Student: The target is a bacterial orphan protein, with this sequence: MAITKEQWQQLEDEMTSFMVNVRFSYQGHELSITRCRDGESKTVLAVYIDGAIQGKWMTQIKNLAEDAPQILPEVWCHKTISRYKPKDIAEIEKIYGKRRAKKAYPNLHDKLVWLSPYYSKASVLCRQFKKLKGLEITKAACLTIDPVLSLP

The starting minibinder has this sequence: RKLTPEIREAIRRSRPRMLAFFEDAQSRDAAEFREALRAEDVEGIFEYLVGYGGVDELLRRDARERAQ

In silico complex, binder last:
């Protein structure tokens, strides 16, 4: 019923490979994981919810889209981004001094959390998905349903 | 990496499994790869594998399968 430690290792191994086609069931939703290109030389894991990735769902977590699936913040990747680039912070503090910079830019050191369907590392995806109670595997190469599709 | 006769043959041997594996995958990239697999477009399959860093993995899987 619960996904075992051995199964999680096998899932992580599959998700690290170029051949990724993993599906889960979670709270009445289908989650589908495939690898896709991120530019010319990089690939990432993409998390589809009921077959969809919609750009309008890629928002700050505080501003969740009204039509986003309720599970989206649990299954999509959390990207923490500084409001200001480190170079800009340093330049502002150099110009004003730290005390005046904080007065002029009270949010200077704020961090924002964005939702992304893309994970760059299988270990990060698995660590987040391990937290999901009732998560079930519905398709993976590590299941011995088809020995030809089983991966080392 | 170059498309050698060894890689070409490994692609041809692995094609049926790859096609079955990606039949229901839901990404645009998977759909493009599936079309190359269906067309037996060995050059297109190779380009996909290079872009995903999968050539060495394909060769390992092919060798393992032939050893069975």
């Amino acid at each position: 019923m619960a996904i075992t430690k051995e199964q999680w290792q096998q899932l992580e191994d599959e998700m690290t490979s170029f051949m990724v086609n993993v599906r889960f069931s979670y709270q009445g939703h289908e989650l589908s994981i495939t690898r896709c290109r991120d530019g010319e030389s990089k690939t990432v894991l993409a998390v589809y919810i009921d077959g969809a990735i919609q750009g309008k769902w890629m928002t700050q977590i505080k501003n969740l889209a009204e039509d986003a699936p309720q599970i989206l913040p649990e299954v999509w990747c959390h990207k923490t981004i500084s409001r200001y680039k480190p170079k800009d912070i340093a330049e502002i503090e150099k110009i004003y001094g730290k005390r005046r910079a904080k007065k002029a830019y009270p949010n200077l050191h704020d961090k924002l959390v964005w939702l992304s369907p893309y994970y760059s590392k299988a270990s990060v995806l698995c660590r987040q998905f391990k937290k999901l109670k009732g998560l079930e595997i519905t398709k993976a190469a590590c299941l011995t349903i088809d020995p030809v599709l089983s991966l080392p | 990496r170059k498309l050698t006769p060894e890689i070409r043959e490994a692609i041809r041997r692995s094609r049926p499994r790859m096609l079955a594996f990606f039949e229901d995958a839901q990404s645009r990239d998977a759909a493009e790869f599936r079309e190359a697999l269906r067309a037996e477009d060995v050059e297109g399959i190779f380009e996909y594998l290079v872009g995903y860093g999968g050539v060495d993995e394909l060769l390992r899987r092919d060798a393992r399968e032939r050893a069975q």

None of these binders has been made or assayed, so structures and binding effects alike are predictions.

What does S27D do in the binder's loop?

Tutor: Predicted binding is essentially unchanged. Serine rests against target Y48, whereas aspartate hydrogen-bonds to it and touches target C36, an exchange with no evident advantage. The starting design remains the template, meaning the best design so far, on which each mutation is made.

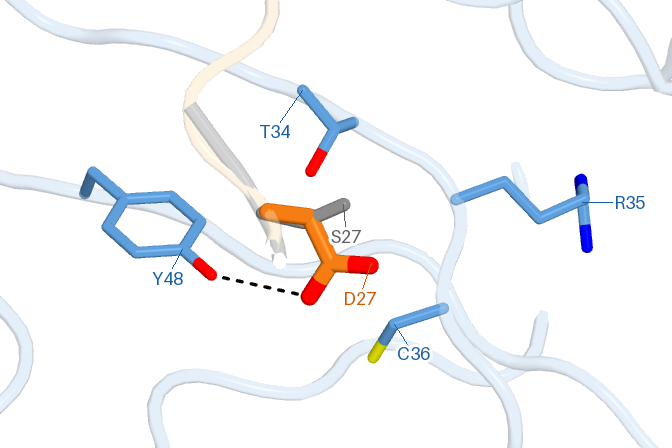
S27D beside target T34, R35, C36 and Y48, with the old side chain gray, the new one orange and target residues blue. Throughout, dashed lines are the polar contacts of just the one model drawn; the discussion ignores those that don't recur across predictions.

Student: What about D29T, in the binder's second helix?

Tutor: This design is predicted to bind worse. Aspartate lies against target C36 and R37 and hydrogen-bonds to the R37 backbone. Threonine cannot be placed reliably, so losing that bond is only a possible explanation.

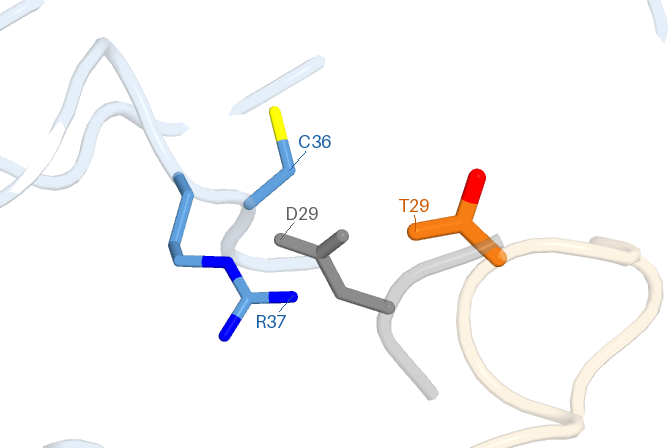
D29T overlaid on the template's pose, near target C36 and R37.

Student: And Y52M, in the third helix?

Tutor: The modelled interface improves, and this design becomes the template. Tyrosine contacts target R35, C36, R37 and T43, and methionine keeps all but C36. Its slimmer, flexible chain may fit more comfortably along the nonpolar stems of the arginines.

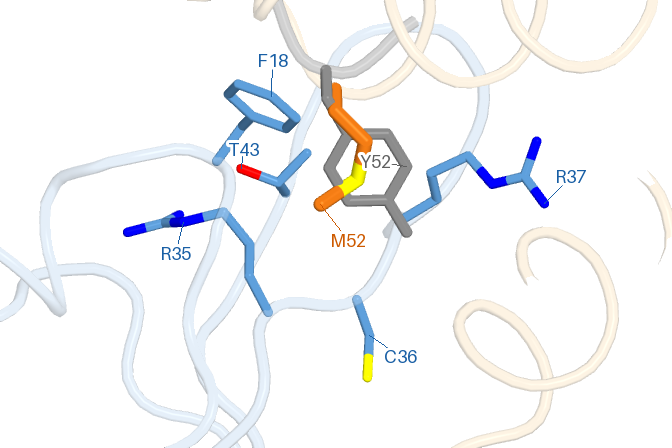
Y52M among target F18, R35, C36, R37 and T43.

Student: With M52 in place, how does D29I fare?

Tutor: Predicted binding is greatly reduced. In this template, aspartate forms a salt bridge with target R37 as well as the bond to its backbone. Isoleucine's placement is uncertain, but its hydrocarbon side chain could supply neither interaction.

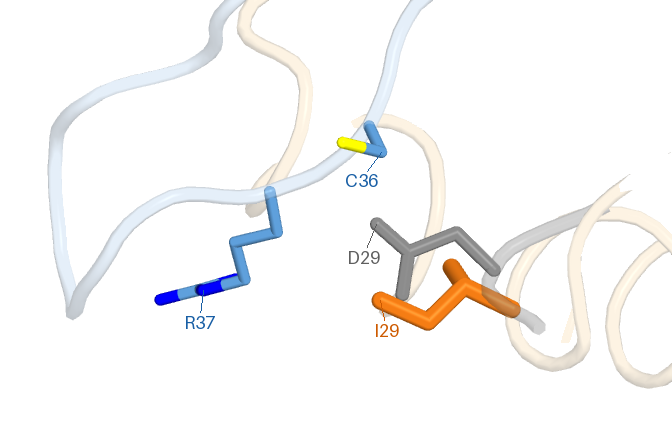
D29I next to target C36 and R37.

Student: What happens with F21L, in the first helix?

Tutor: The modelled interface deteriorates sharply. Phenylalanine lies across target M19, V20 and N21. Leucine keeps the backbone hydrogen bond to N21 but packs only against M19, and an added contact between binder D24 and target R23 does not compensate. This target loop seems to need the broad ring.

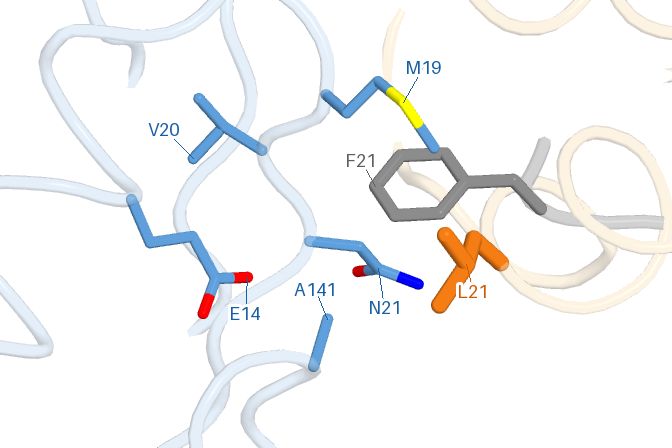
F21L with target E14, M19, V20, N21 and A141.

Student: And F21M at the same position?

Tutor: It is also predicted to bind far worse. There is no dependable pose for methionine to compare with the ring's contacts. Together with leucine, it suggests that hydrophobicity alone is insufficient here, and F21 stays.

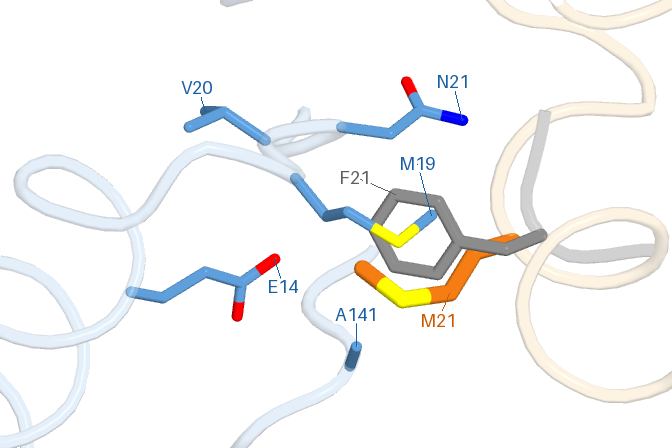
F21M with target E14, M19, V20, N21 and A141.

Student: What does A25N do in the loop?

Tutor: Predicted binding is reduced. Alanine only grazes target N21 and T34, while asparagine rests on T34 and hydrogen-bonds to the target's V20 backbone. Binder Q26, R28 and M52 also gain contacts, but binder F21 loses its backbone bond to N21, and binder S27 leaves target Y48. The larger residue may shift the loop at a net cost.

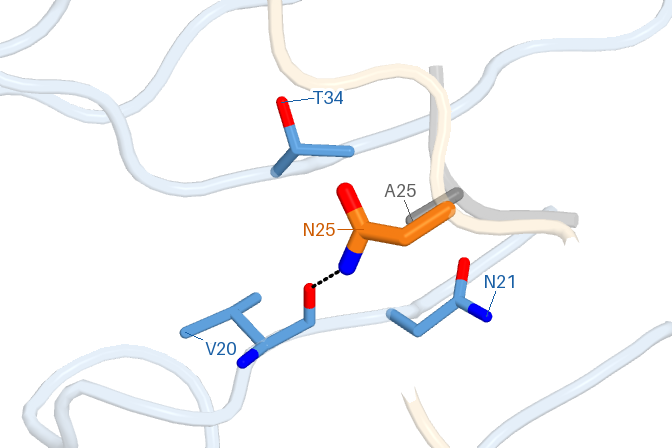
A25N near target V20, N21 and T34.

Student: How about its neighbour, with D24H?

Tutor: That design is predicted to bind much worse. Aspartate forms salt bridges with target R23 and K139, a hydrogen bond to target N21 and a backbone bond to R23. Histidine has no reliable placement, but removing the negative charge beside these basic residues is a likely cause.

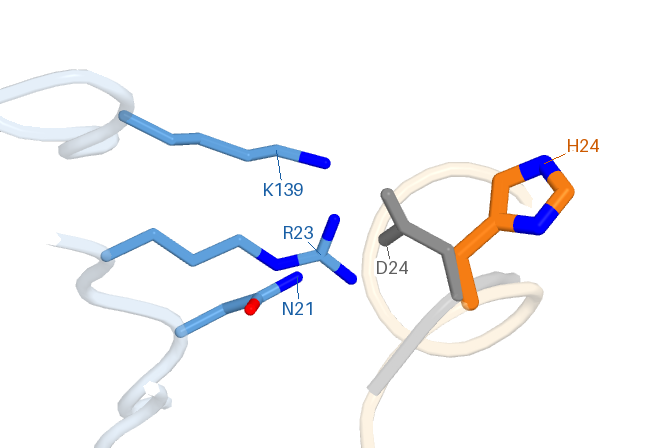
D24H beside target N21, R23 and K139.

Student: What comes of S27Y?

Tutor: The modelled interface deteriorates badly. Tyrosine trades serine's contact with target Y48 for packing against target V20 and T34 and hydrogen bonds to the target's F18 and V20 backbone. Meanwhile, binder F21 loses its bond to target N21, and binder D29 loses its packing and hydrogen bond with target R37. Accommodating the ring apparently disturbs both anchors.

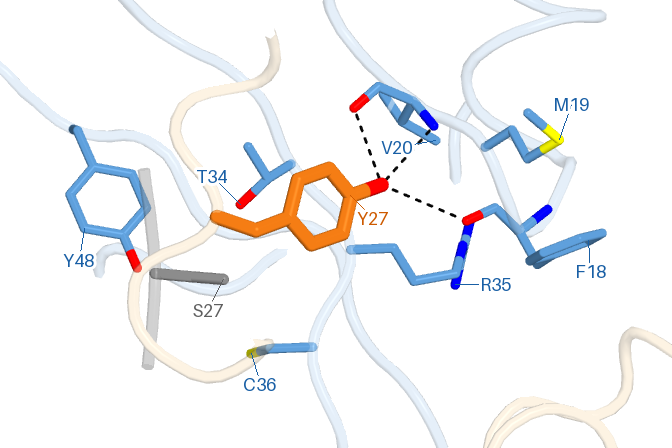
S27Y among target F18, M19, V20, T34, R35, C36 and Y48.

Student: And G54A, in the fourth helix?

Tutor: Predicted binding is improved, so A54 joins M52 in the template. Glycine hardly reaches target F18, whereas alanine's methyl group settles against it. Binder D24 also gains packing with target K139, and binder Q26 a hydrogen bond to target E30. Filling a small nonpolar gap probably helps, as may alanine's preference for helices.

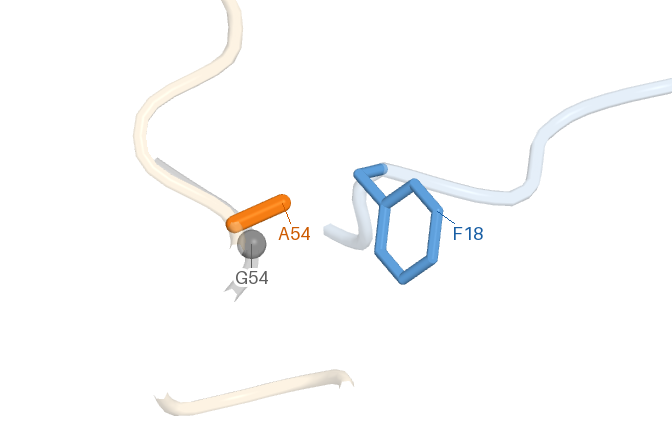
G54A next to target F18.

Student: On that template, what does Q26I do in the loop?

Tutor: It leaves predicted binding about the same, and Q26 stays. Isoleucine gives up the hydrogen bond to target E30 but keeps the contact with target S32 and the backbone bond to target T34, adding packing against target Y48 and G51. Nearby, binder S27 meets T34 and binder A25 leaves target N21. The gains and losses seem to cancel.

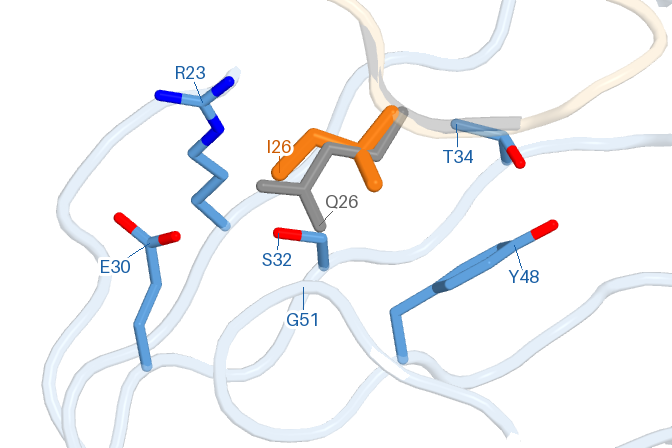
Q26I among target R23, E30, S32, T34, Y48 and G51.

Student: What is the effect of D24Y?

Tutor: Predicted binding is severely reduced. Where tyrosine would sit is unclear, but a bulky, neutral ring cannot reproduce aspartate's salt bridges to target R23 and K139. As with histidine, this points to a need for a compact acid.

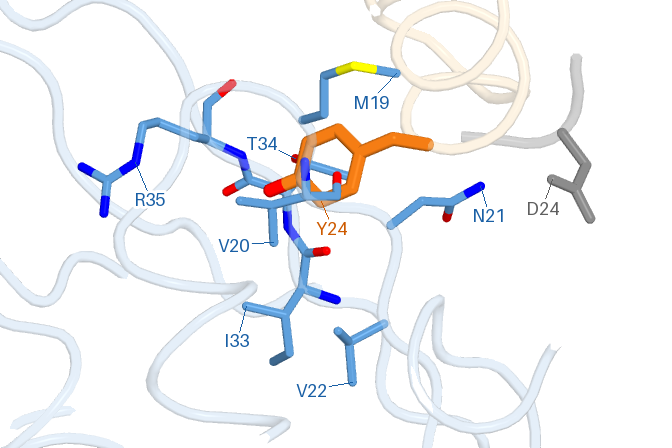
D24Y overlaid on the template's pose, with target M19, V20, N21, V22, I33, T34 and R35.

Student: How does Q26N compare with the template?

Tutor: It is predicted to bind worse. The shorter amide hydrogen-bonds to target R23 and S32 and touches target Y48, but loses glutamine's bonds to target E30 and T34. The binder's own Y48 meets target R37, while binder D24 and A25 lose some packing. Since isoleucine keeps the backbone bond to T34 and is tolerated, that bond may matter more than the one to E30.

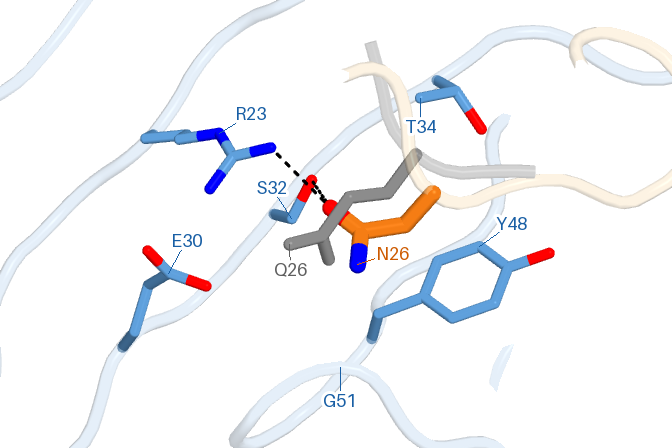
Q26N among target R23, E30, S32, T34, Y48 and G51.

Student: And E23I, also in the loop?

Tutor: The modelled interface deteriorates. Neither residue touches the target consistently, so direct contacts do not explain this. Binder D24 loses its packing against target K139, but whether that matters is unclear.

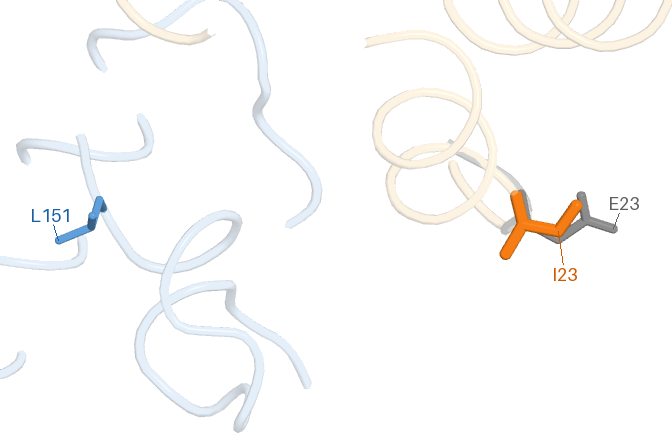
E23I shown with target L151.

Student: What about S27G?

Tutor: This design is predicted to bind better and becomes the template. Serine leans on target Y48, which glycine merely brushes. Binder D24 also stops packing against target K139, and binder Q26 loses its bond to target E30, so the contacts do not account for the gain. Glycine may let the loop adopt a less strained shape.

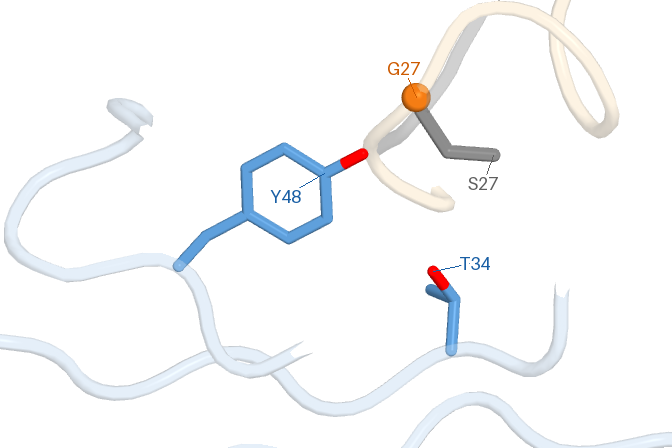
S27G near target T34 and Y48.

Student: With G27 included, what does A54Y do?

Tutor: Predicted binding is strongly reduced. Tyrosine keeps alanine's contact with target F18 and reaches target M19, but binder L49 comes away from F18, binder E57 from target S17 and binder A25 from target N21. A space that suits a methyl group is probably too tight for a ring.

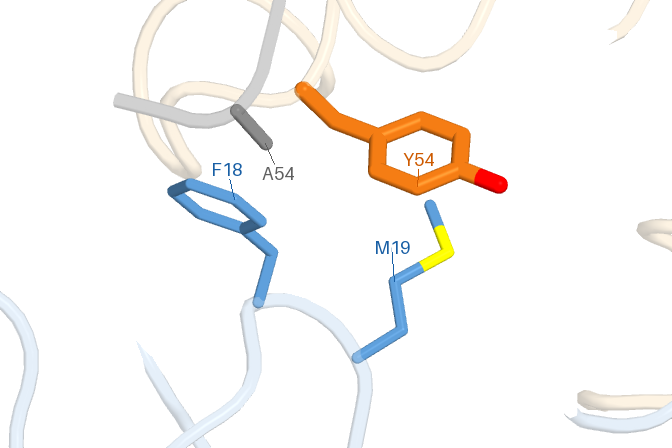
A54Y beside target F18 and M19.

Student: And D29W?

Tutor: The modelled interface deteriorates, so D29 stays. Tryptophan still lies against target C36 and R37 but lacks aspartate's hydrogen bond and salt bridge. Binder E32 also loses its salt bridge to R37, though binder M18 gains contact with target F18. Packing seems a poor substitute for charge pairing here.

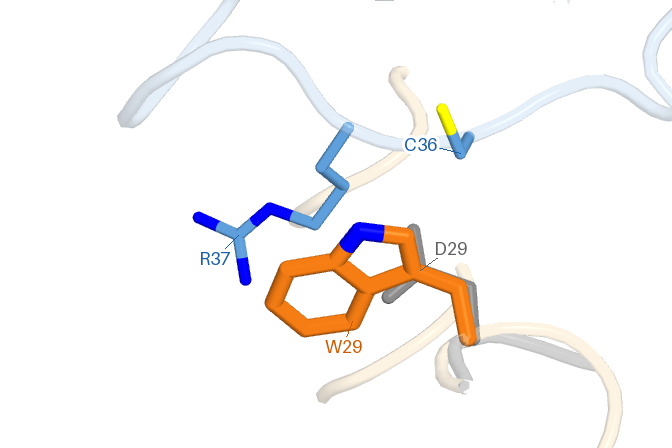
D29W next to target C36 and R37.

Student: Which design is best overall?

Tutor: The one combining Y52M, G54A and S27G, which has a confidently modelled interface and is predicted to bind far better than the start. Its sequence is: RKLTPEIREAIRRSRPRMLAFFEDAQGRDAAEFREALRAEDVEGIFEYLVGMGAVDELLRRDARERAQ

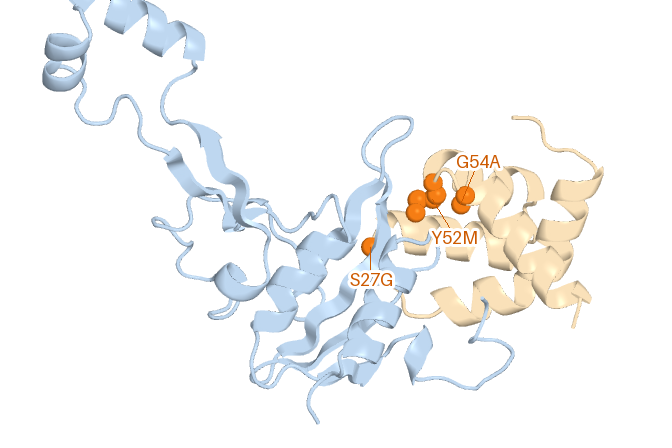
The whole final complex, with the target pale blue, the binder pale orange and side chains that differ from the start as orange spheres.

Student: What does this target want from a binder?

Tutor: The predictions favor aspartates at binder positions 24 and 29, the first pairing with target R23 and K139, the second joining binder E32 at target R37. They also favor phenylalanine at binder position 21, spread over target M19 to N21. Around the target's hydrophobic F18 and M19, binder F22, L49, A54, E57 and R61 supply packing, with alanine preferred at 54 over glycine or tyrosine. At binder position 52, flexible methionine is favored over tyrosine against target R35, R37 and T43.

In the binder's loop, the preferences are glutamate at 23, small residues at 25 and 27, and glutamine or isoleucine at 26, both of which keep the backbone bond to target T34. The predictions argue against replacing the aspartates or the F21 ring, and against bulk at 25, 27 or 54, where new contacts can come at the expense of established ones.